The starting design is a nanobody set against a cupin domain-containing protein from Hymenobacter, of which the sequence shown may be a single domain.

Target: MTRSTPAFRPATDLTWEKTAPGVRRTLIAYNDDLLLVKIEFEAGAVGTLHHHAHSQISYVESGEFTVTVGEETRILHAGDSFYAAPNVPHSVMARQAGTLLDSFSPLREDFLPPSK

Starting nanobody: QVQLVESGGGSVQAGGSLRLSCAASGYSFILLSVAWFRQAPGKGDERVAVIVTDNGATNYADSVKGRFTISQDNAKNTVYLQMNSLKPEDTALYYCASLTLNSRSRVHENWGQGTQVTVSS

Backbone model:
Amino acid sequence: MTRSTPAFRPATDLTWEKTAPGVRRTLIAYNDDLLLVKIEFEAGAVGTLHHHAHSQISYVESGEFTVTVGEETRILHAGDSFYAAPNVPHSVMARQAGTLLDSFSPLREDFLPPSK
Amino acid sequence: QVQLVESGGGSVQAGGSLRLSCAASGYSFILLSVAWFRQAPGKGDERVAVIVTDNGATNYADSVKGRFTISQDNAKNTVYLQMNSLKPEDTALYYCASLTLNSRSRVHENWGQGTQVTVSS
Repeated sequence: MTRSTPAFRPATDLTWEKTAPGVRRTLIAYNDDLLLVKIEFEAGAVGTLHHHAHSQISYVESGEFTVTVGEETRILHAGDSFYAAPNVPHSVMARQAGTLLDSFSPLREDFLPPSK
Repeated sequence: QVQLVESGGGSVQAGGSLRLSCAASGYSFILLSVAWFRQAPGKGDERVAVIVTDNGATNYADSVKGRFTISQDNAKNTVYLQMNSLKPEDTALYYCASLTLNSRSRVHENWGQGTQVTVSS
């Protein structure tokens, strides 16, 4: 059984979940092969250091982030991206209020709400 | 290794003020951010304020906006929480946490042990 969202995703259909202090996310669209997530951060909010088997590309839609990927730390601005290869540790801290678009392959099943 | 030490806690009547300090010390580190948390009896931890230490950006929990102010003294690696118009529900153990960058460009989380604030009616 293939899981997927509809072909069109109006912003008004998105539901938001608070995932940590000052952090909320919404699943924009997915199927079993890919997932796009929008994550909003308040200033100083942290996406804690973690790793996963999924490949991740993150794009800074707005704001500034201190980003660690593996052993490197950099400040990223709107328009910048980072890539976390499978199982590479990564973390982010919002230097000001901002937004990331995170893509994953394959689907992060742990982000899905419990069985409907 | 970075050590965080809180001070300034105590007892105060409702409507009063207190100023907490979080002093960071250690070898060869850059302070990236400091947050104040509180743990009230029977409740989970709440992040009440945070400052991004190189640009001064701040954020506050709704429960403390307009009453609490976070600030920093960059020369002393010290962050302050000015708490005004205190209420009994502000009674909690207050502790700070920081993100630091070490000489090898690694980010670390550091936690203090806390200072008690008690607000009586």

All structures and outcomes here are computed, and none has been checked by experiment. Residues are numbered sequentially along each chain, not by an antibody scheme.

In CDR2, binder D54 forms a salt bridge with target R95, and N55 hydrogen-bonds to that arginine's backbone. Binder V50 rests on target G44, V52 on M93 and R95, and N59 on E42. Framework R47 lies against target P21 and pairs with E42. From CDR3, L99 covers the target's strand residues V46 and M93, while L101, S105 and R106 meet its T73 and E71. Each design mutates the best one so far, called the template. Mutated positions always belong to the binder.

The first design combines L99->T and R106->K in CDR3, replacing the leucine on target V46 and M93 and the arginine paired with target E71. Swapping these in is predicted to leave a much weaker binder. T99 finds no steady partner, and K106 only grazes E71. Both lost hydrophobic cover and the lost salt bridge could contribute.

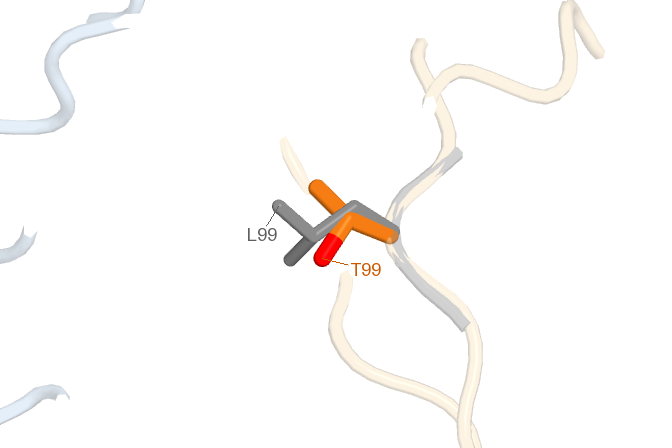
L99->T, with the old binder laid onto the new pose; close-ups show the old side chain in gray, the new in orange and any nearby target residues in blue. Only one of the repeated predictions is pictured each time, with dashes for its possible hydrogen bonds; the description keeps to bonds found in a majority of the models.

L99->N changes that same leucine by itself. For binding, the mutation is predicted to be strongly detrimental. No reliable pose emerges. A short polar amide is probably a poor cover for the target's nonpolar V46 and M93.

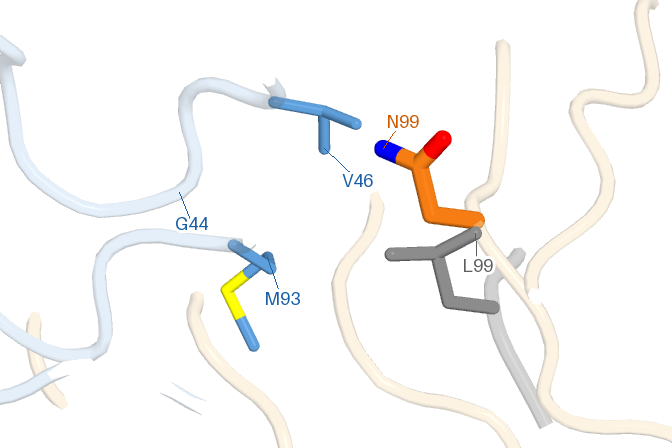
L99->N with target G44, V46 and M93.

In CDR2, N55->Q lengthens the residue bonded to the backbone of target R95, and N59->Y puts a ring where asparagine touches target E42. The pair is flagged as probably far looser than the template. The model cannot place this binder with confidence. Larger side chains may not fit here, though neither mutation is tried alone.

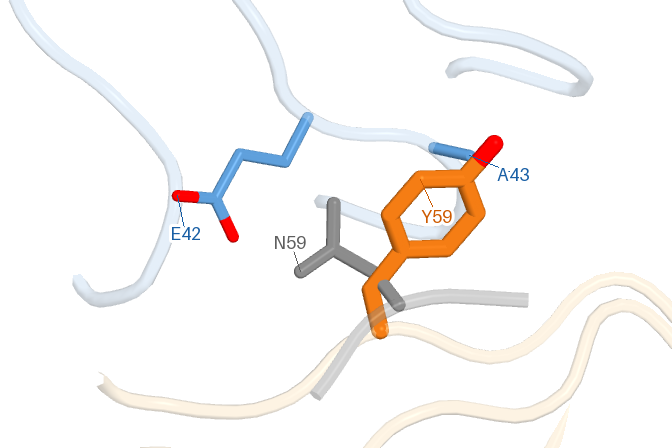
N59->Y with target E42 and A43.

S28->G alters a CDR1 serine with no steady target contact, and V107->P a CDR3 valine that only brushes target T68 and T73. With both introduced, the predicted verdict is improvement. G28 stays off the target, while P107 settles against target L49 and T68, and binder R106 stops packing on E71. Proline may supply a compact nonpolar surface while stiffening the loop, although this design cannot apportion credit. Both mutations enter the template.

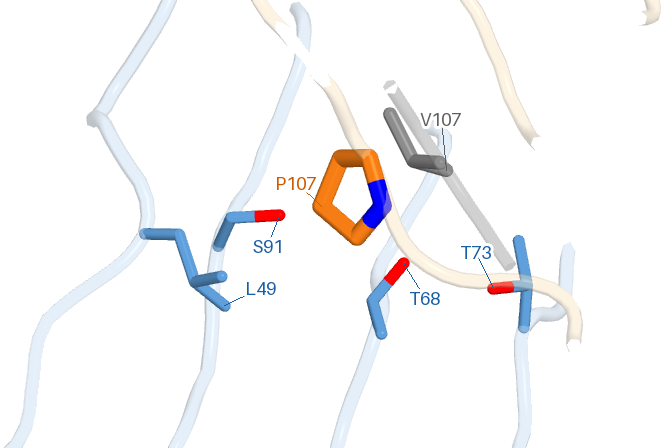
V107->P with target L49, T68, T73 and S91.

P107->V removes the proline from target L49 and T68, alongside E109->D, which shortens a CDR3 glutamate at the edge of target V46 and T48. Predicted binding strength is far lower than for the template. V107 makes only glancing contact, D109 has no steady partner, and binder R47 loses its salt bridge to target E42. New contacts from binder N59 and R106 apparently do not compensate.

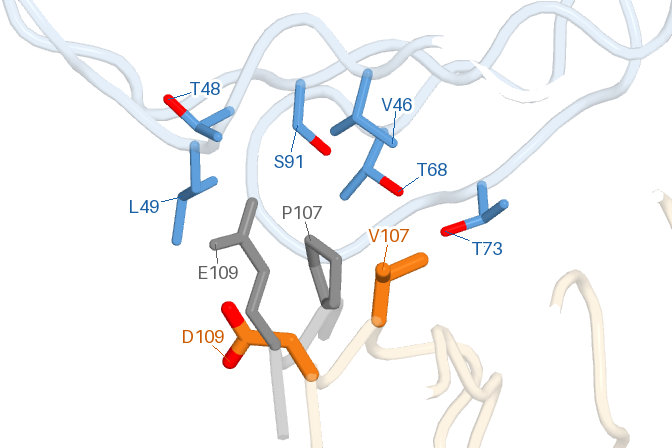
P107->V and E109->D with target V46, T48, L49, T68, T73 and S91.

D54->S replaces the CDR2 aspartate paired with target R95. The swap is expected to give a much weaker binder. There is no dependable pose. Serine can hydrogen-bond but carries no charge, so the result suggests that the salt bridge anchors the complex.

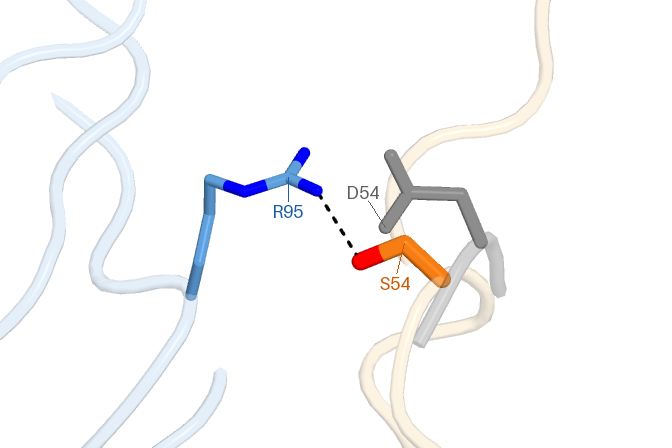
D54->S with target R95.

S33->N enlarges a CDR1 serine that skims target M93, while D54->G strips away the side chain facing target R95. Together they are predicted to be very detrimental. Again the binder has no convincing placement. Losing the aspartate could suffice to explain this, so little can be said about N33.

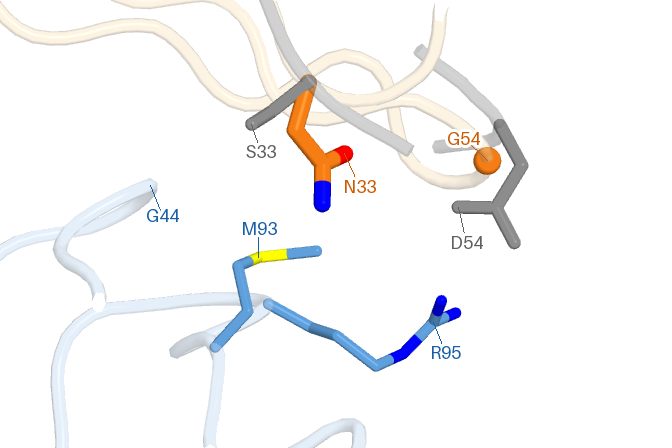
S33->N and D54->G with target G44, M93 and R95, the variant laid onto the earlier design's pose.

L99->Y puts an aromatic ring in place of the leucine, which in this template rests on target M93. It comes out as probably tighter in the model. Y99 covers both V46 and M93 and hydrogen-bonds to target S91. Tyrosine seems to keep the nonpolar bulk that threonine and asparagine lack, while reaching a polar partner beyond it. Y99 joins the template.

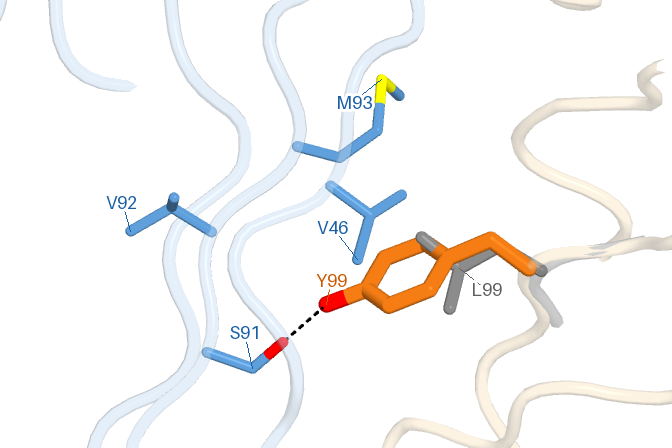
L99->Y with target V46, S91, V92 and M93.

S105->N changes a CDR3 residue whose backbone bonds to target T73, and R106->K an arginine that now has no steady contact. The computed verdict for binding is essentially no change. N105 keeps the backbone bond and leans on T73, while K106 just reaches target L49. A backbone bond can survive a change of side chain, which may explain the tolerance. The template stays as it is.

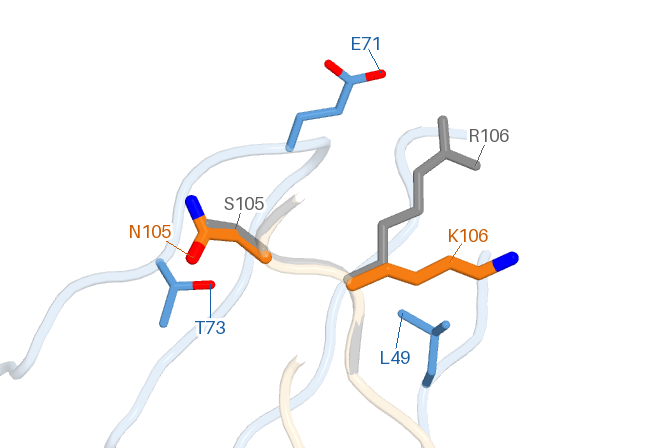
S105->N and R106->K with target L49, E71 and T73.

R104->N replaces a CDR3 arginine that grazes target E71, and E109->L the glutamate hydrogen-bonded to target T48. Predicted binding seems level with the template. N104 and L109 touch those same partners only lightly. Neither charge appears essential at this stage, and the mutations are not kept.

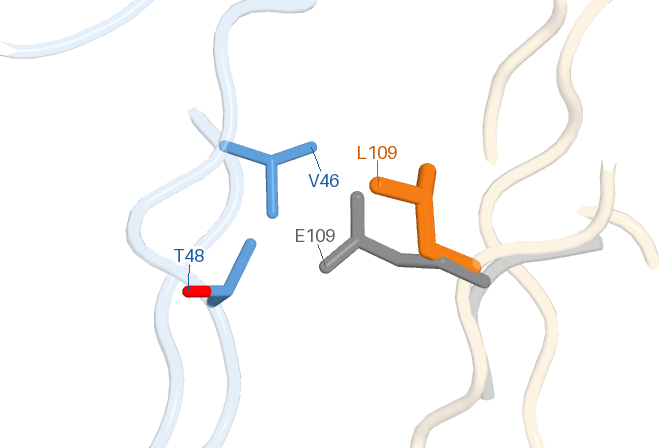
E109->L with target V46 and T48.

V50->Q makes the CDR2 valine on target G44 longer and polar, and R106->H changes the unengaged arginine. Swapping in both should, by prediction, leave a far weaker binder. Yet Q50 bonds to the backbone of G44, and H106 lies on target L49, G70 and P89, bonding to the G70 backbone. Meanwhile binder F37 leaves target P21, S105 loses its bond to T73, and P107 leaves L49. The new contacts may come at the cost of better ones.

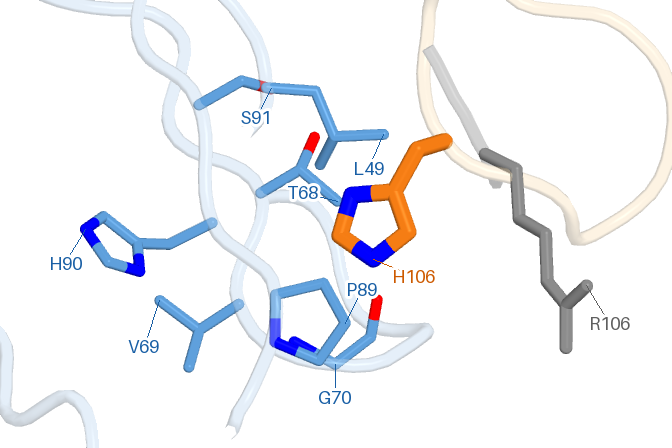
R106->H with target L49, T68, V69, G70, P89, H90 and S91.

S105->L changes the serine whose backbone holds target T73, and E109->R reverses the charge of the residue bonded to target T48. The combination is predicted to be detrimental. L105 retains the backbone bond, but R109 only brushes target V46. Since the earlier design with L109 also gives up the T48 bond without penalty, the contacts do not readily explain this drop.

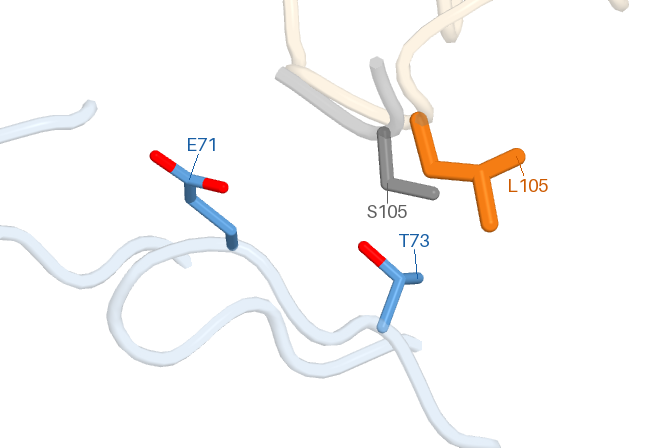
S105->L with target E71 and T73.

R106->N again alters the free arginine, now with P107->M at the proline seated on target L49, T68 and S91. This design is flagged as probably much looser. N106 hardly reaches target G70, and M107 lies on T66, S91 and V92 instead. Binder Y99 and E109 lose their hydrogen bonds to target S91 and T48. A long, flexible methionine may reseat the loop at its neighbors' expense.

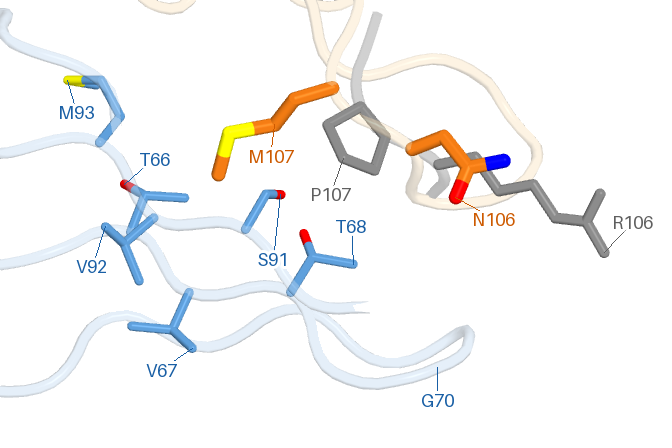
P107->M and R106->N with target T66, V67, T68, G70, S91, V92 and M93.

S33->I replaces the CDR1 serine now resting on target M93, and A57->V a CDR2 alanine at the fringe of target A43 and R95. With these introduced, the modelled verdict is improvement. I33 covers both G44 and M93, while V57 remains peripheral. Binder L32 gains target T66, N59 hydrogen-bonds to E42, and Y99 shifts from M93 toward T48, though the S105 backbone bond goes. Better nonpolar cover of M93 is a plausible reason, but I33 is not tested alone. Both mutations are carried forward.

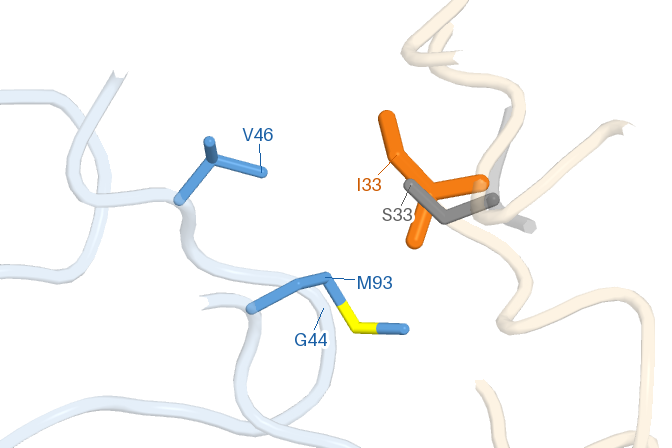
S33->I with target G44, V46 and M93.

D54->Q exchanges the aspartate paired with target R95 for a longer, neutral amide. Predicted binding strength falls far below the template's. No trustworthy pose is found. As with serine and glycine, the missing negative charge is the likely cause.

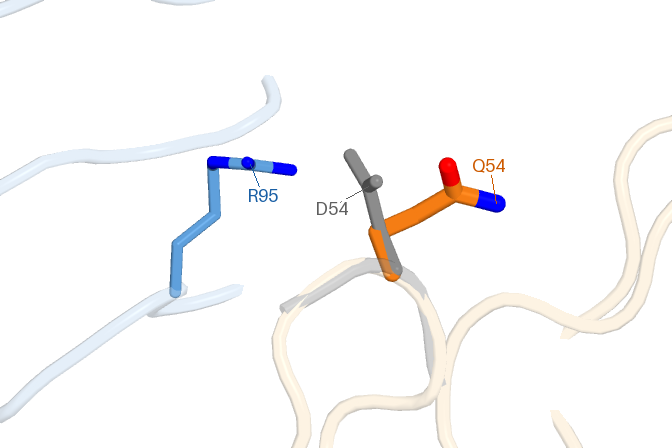
D54->Q with target R95, the variant laid onto the earlier design's pose.

P107->V, by itself this time, replaces the proline on target L49 and T68. The swap is predicted to leave a weaker binder. V107 keeps L49 but lets go of T68, and binder Y99 and E109 stop packing on target T48. This isolates a benefit of proline, perhaps through holding CDR3 in shape, and P107 stays.

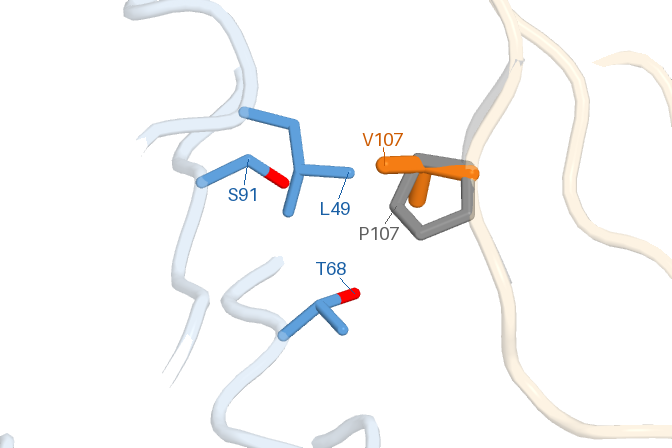
P107->V with target L49, T68 and S91.

The best design overall carries S28->G, S33->I, A57->V, L99->Y and V107->P. It is predicted to bind far better than the start, with a confidently modelled interface.

Final nanobody: QVQLVESGGGSVQAGGSLRLSCAASGYGFILLIVAWFRQAPGKGDERVAVIVTDNGVTNYADSVKGRFTISQDNAKNTVYLQMNSLKPEDTALYYCASYTLNSRSRPHENWGQGTQVTVSS

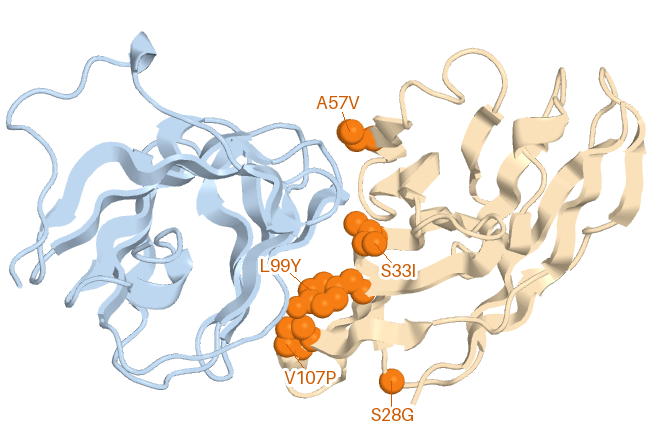
The final complex, with the target pale blue, the binder pale orange and side chains that differ from the start as orange spheres.

The predictions favor a binder that meets target R95 with an acidic residue, D54, supported by V52 and N55. They favor nonpolar cover over target G44, V46 and M93, supplied by I33, V50, V52 and a large residue at 99. Tyrosine does best among those tried there, and in the final design it also hydrogen-bonds to target S91 and the L49 backbone. Proline is preferred at binder 107, against target L49 and T68. Binder F37 and R47 on target P21, and R47 and N59 on E42, complete the footprint, although their individual worth is untested. Binder positions 104, 105, 106 and 109 accept some substitutions. The predictions argue against neutralizing 54, placing a small polar residue at 99, replacing P107, or adding contacts that displace those already holding CDR3.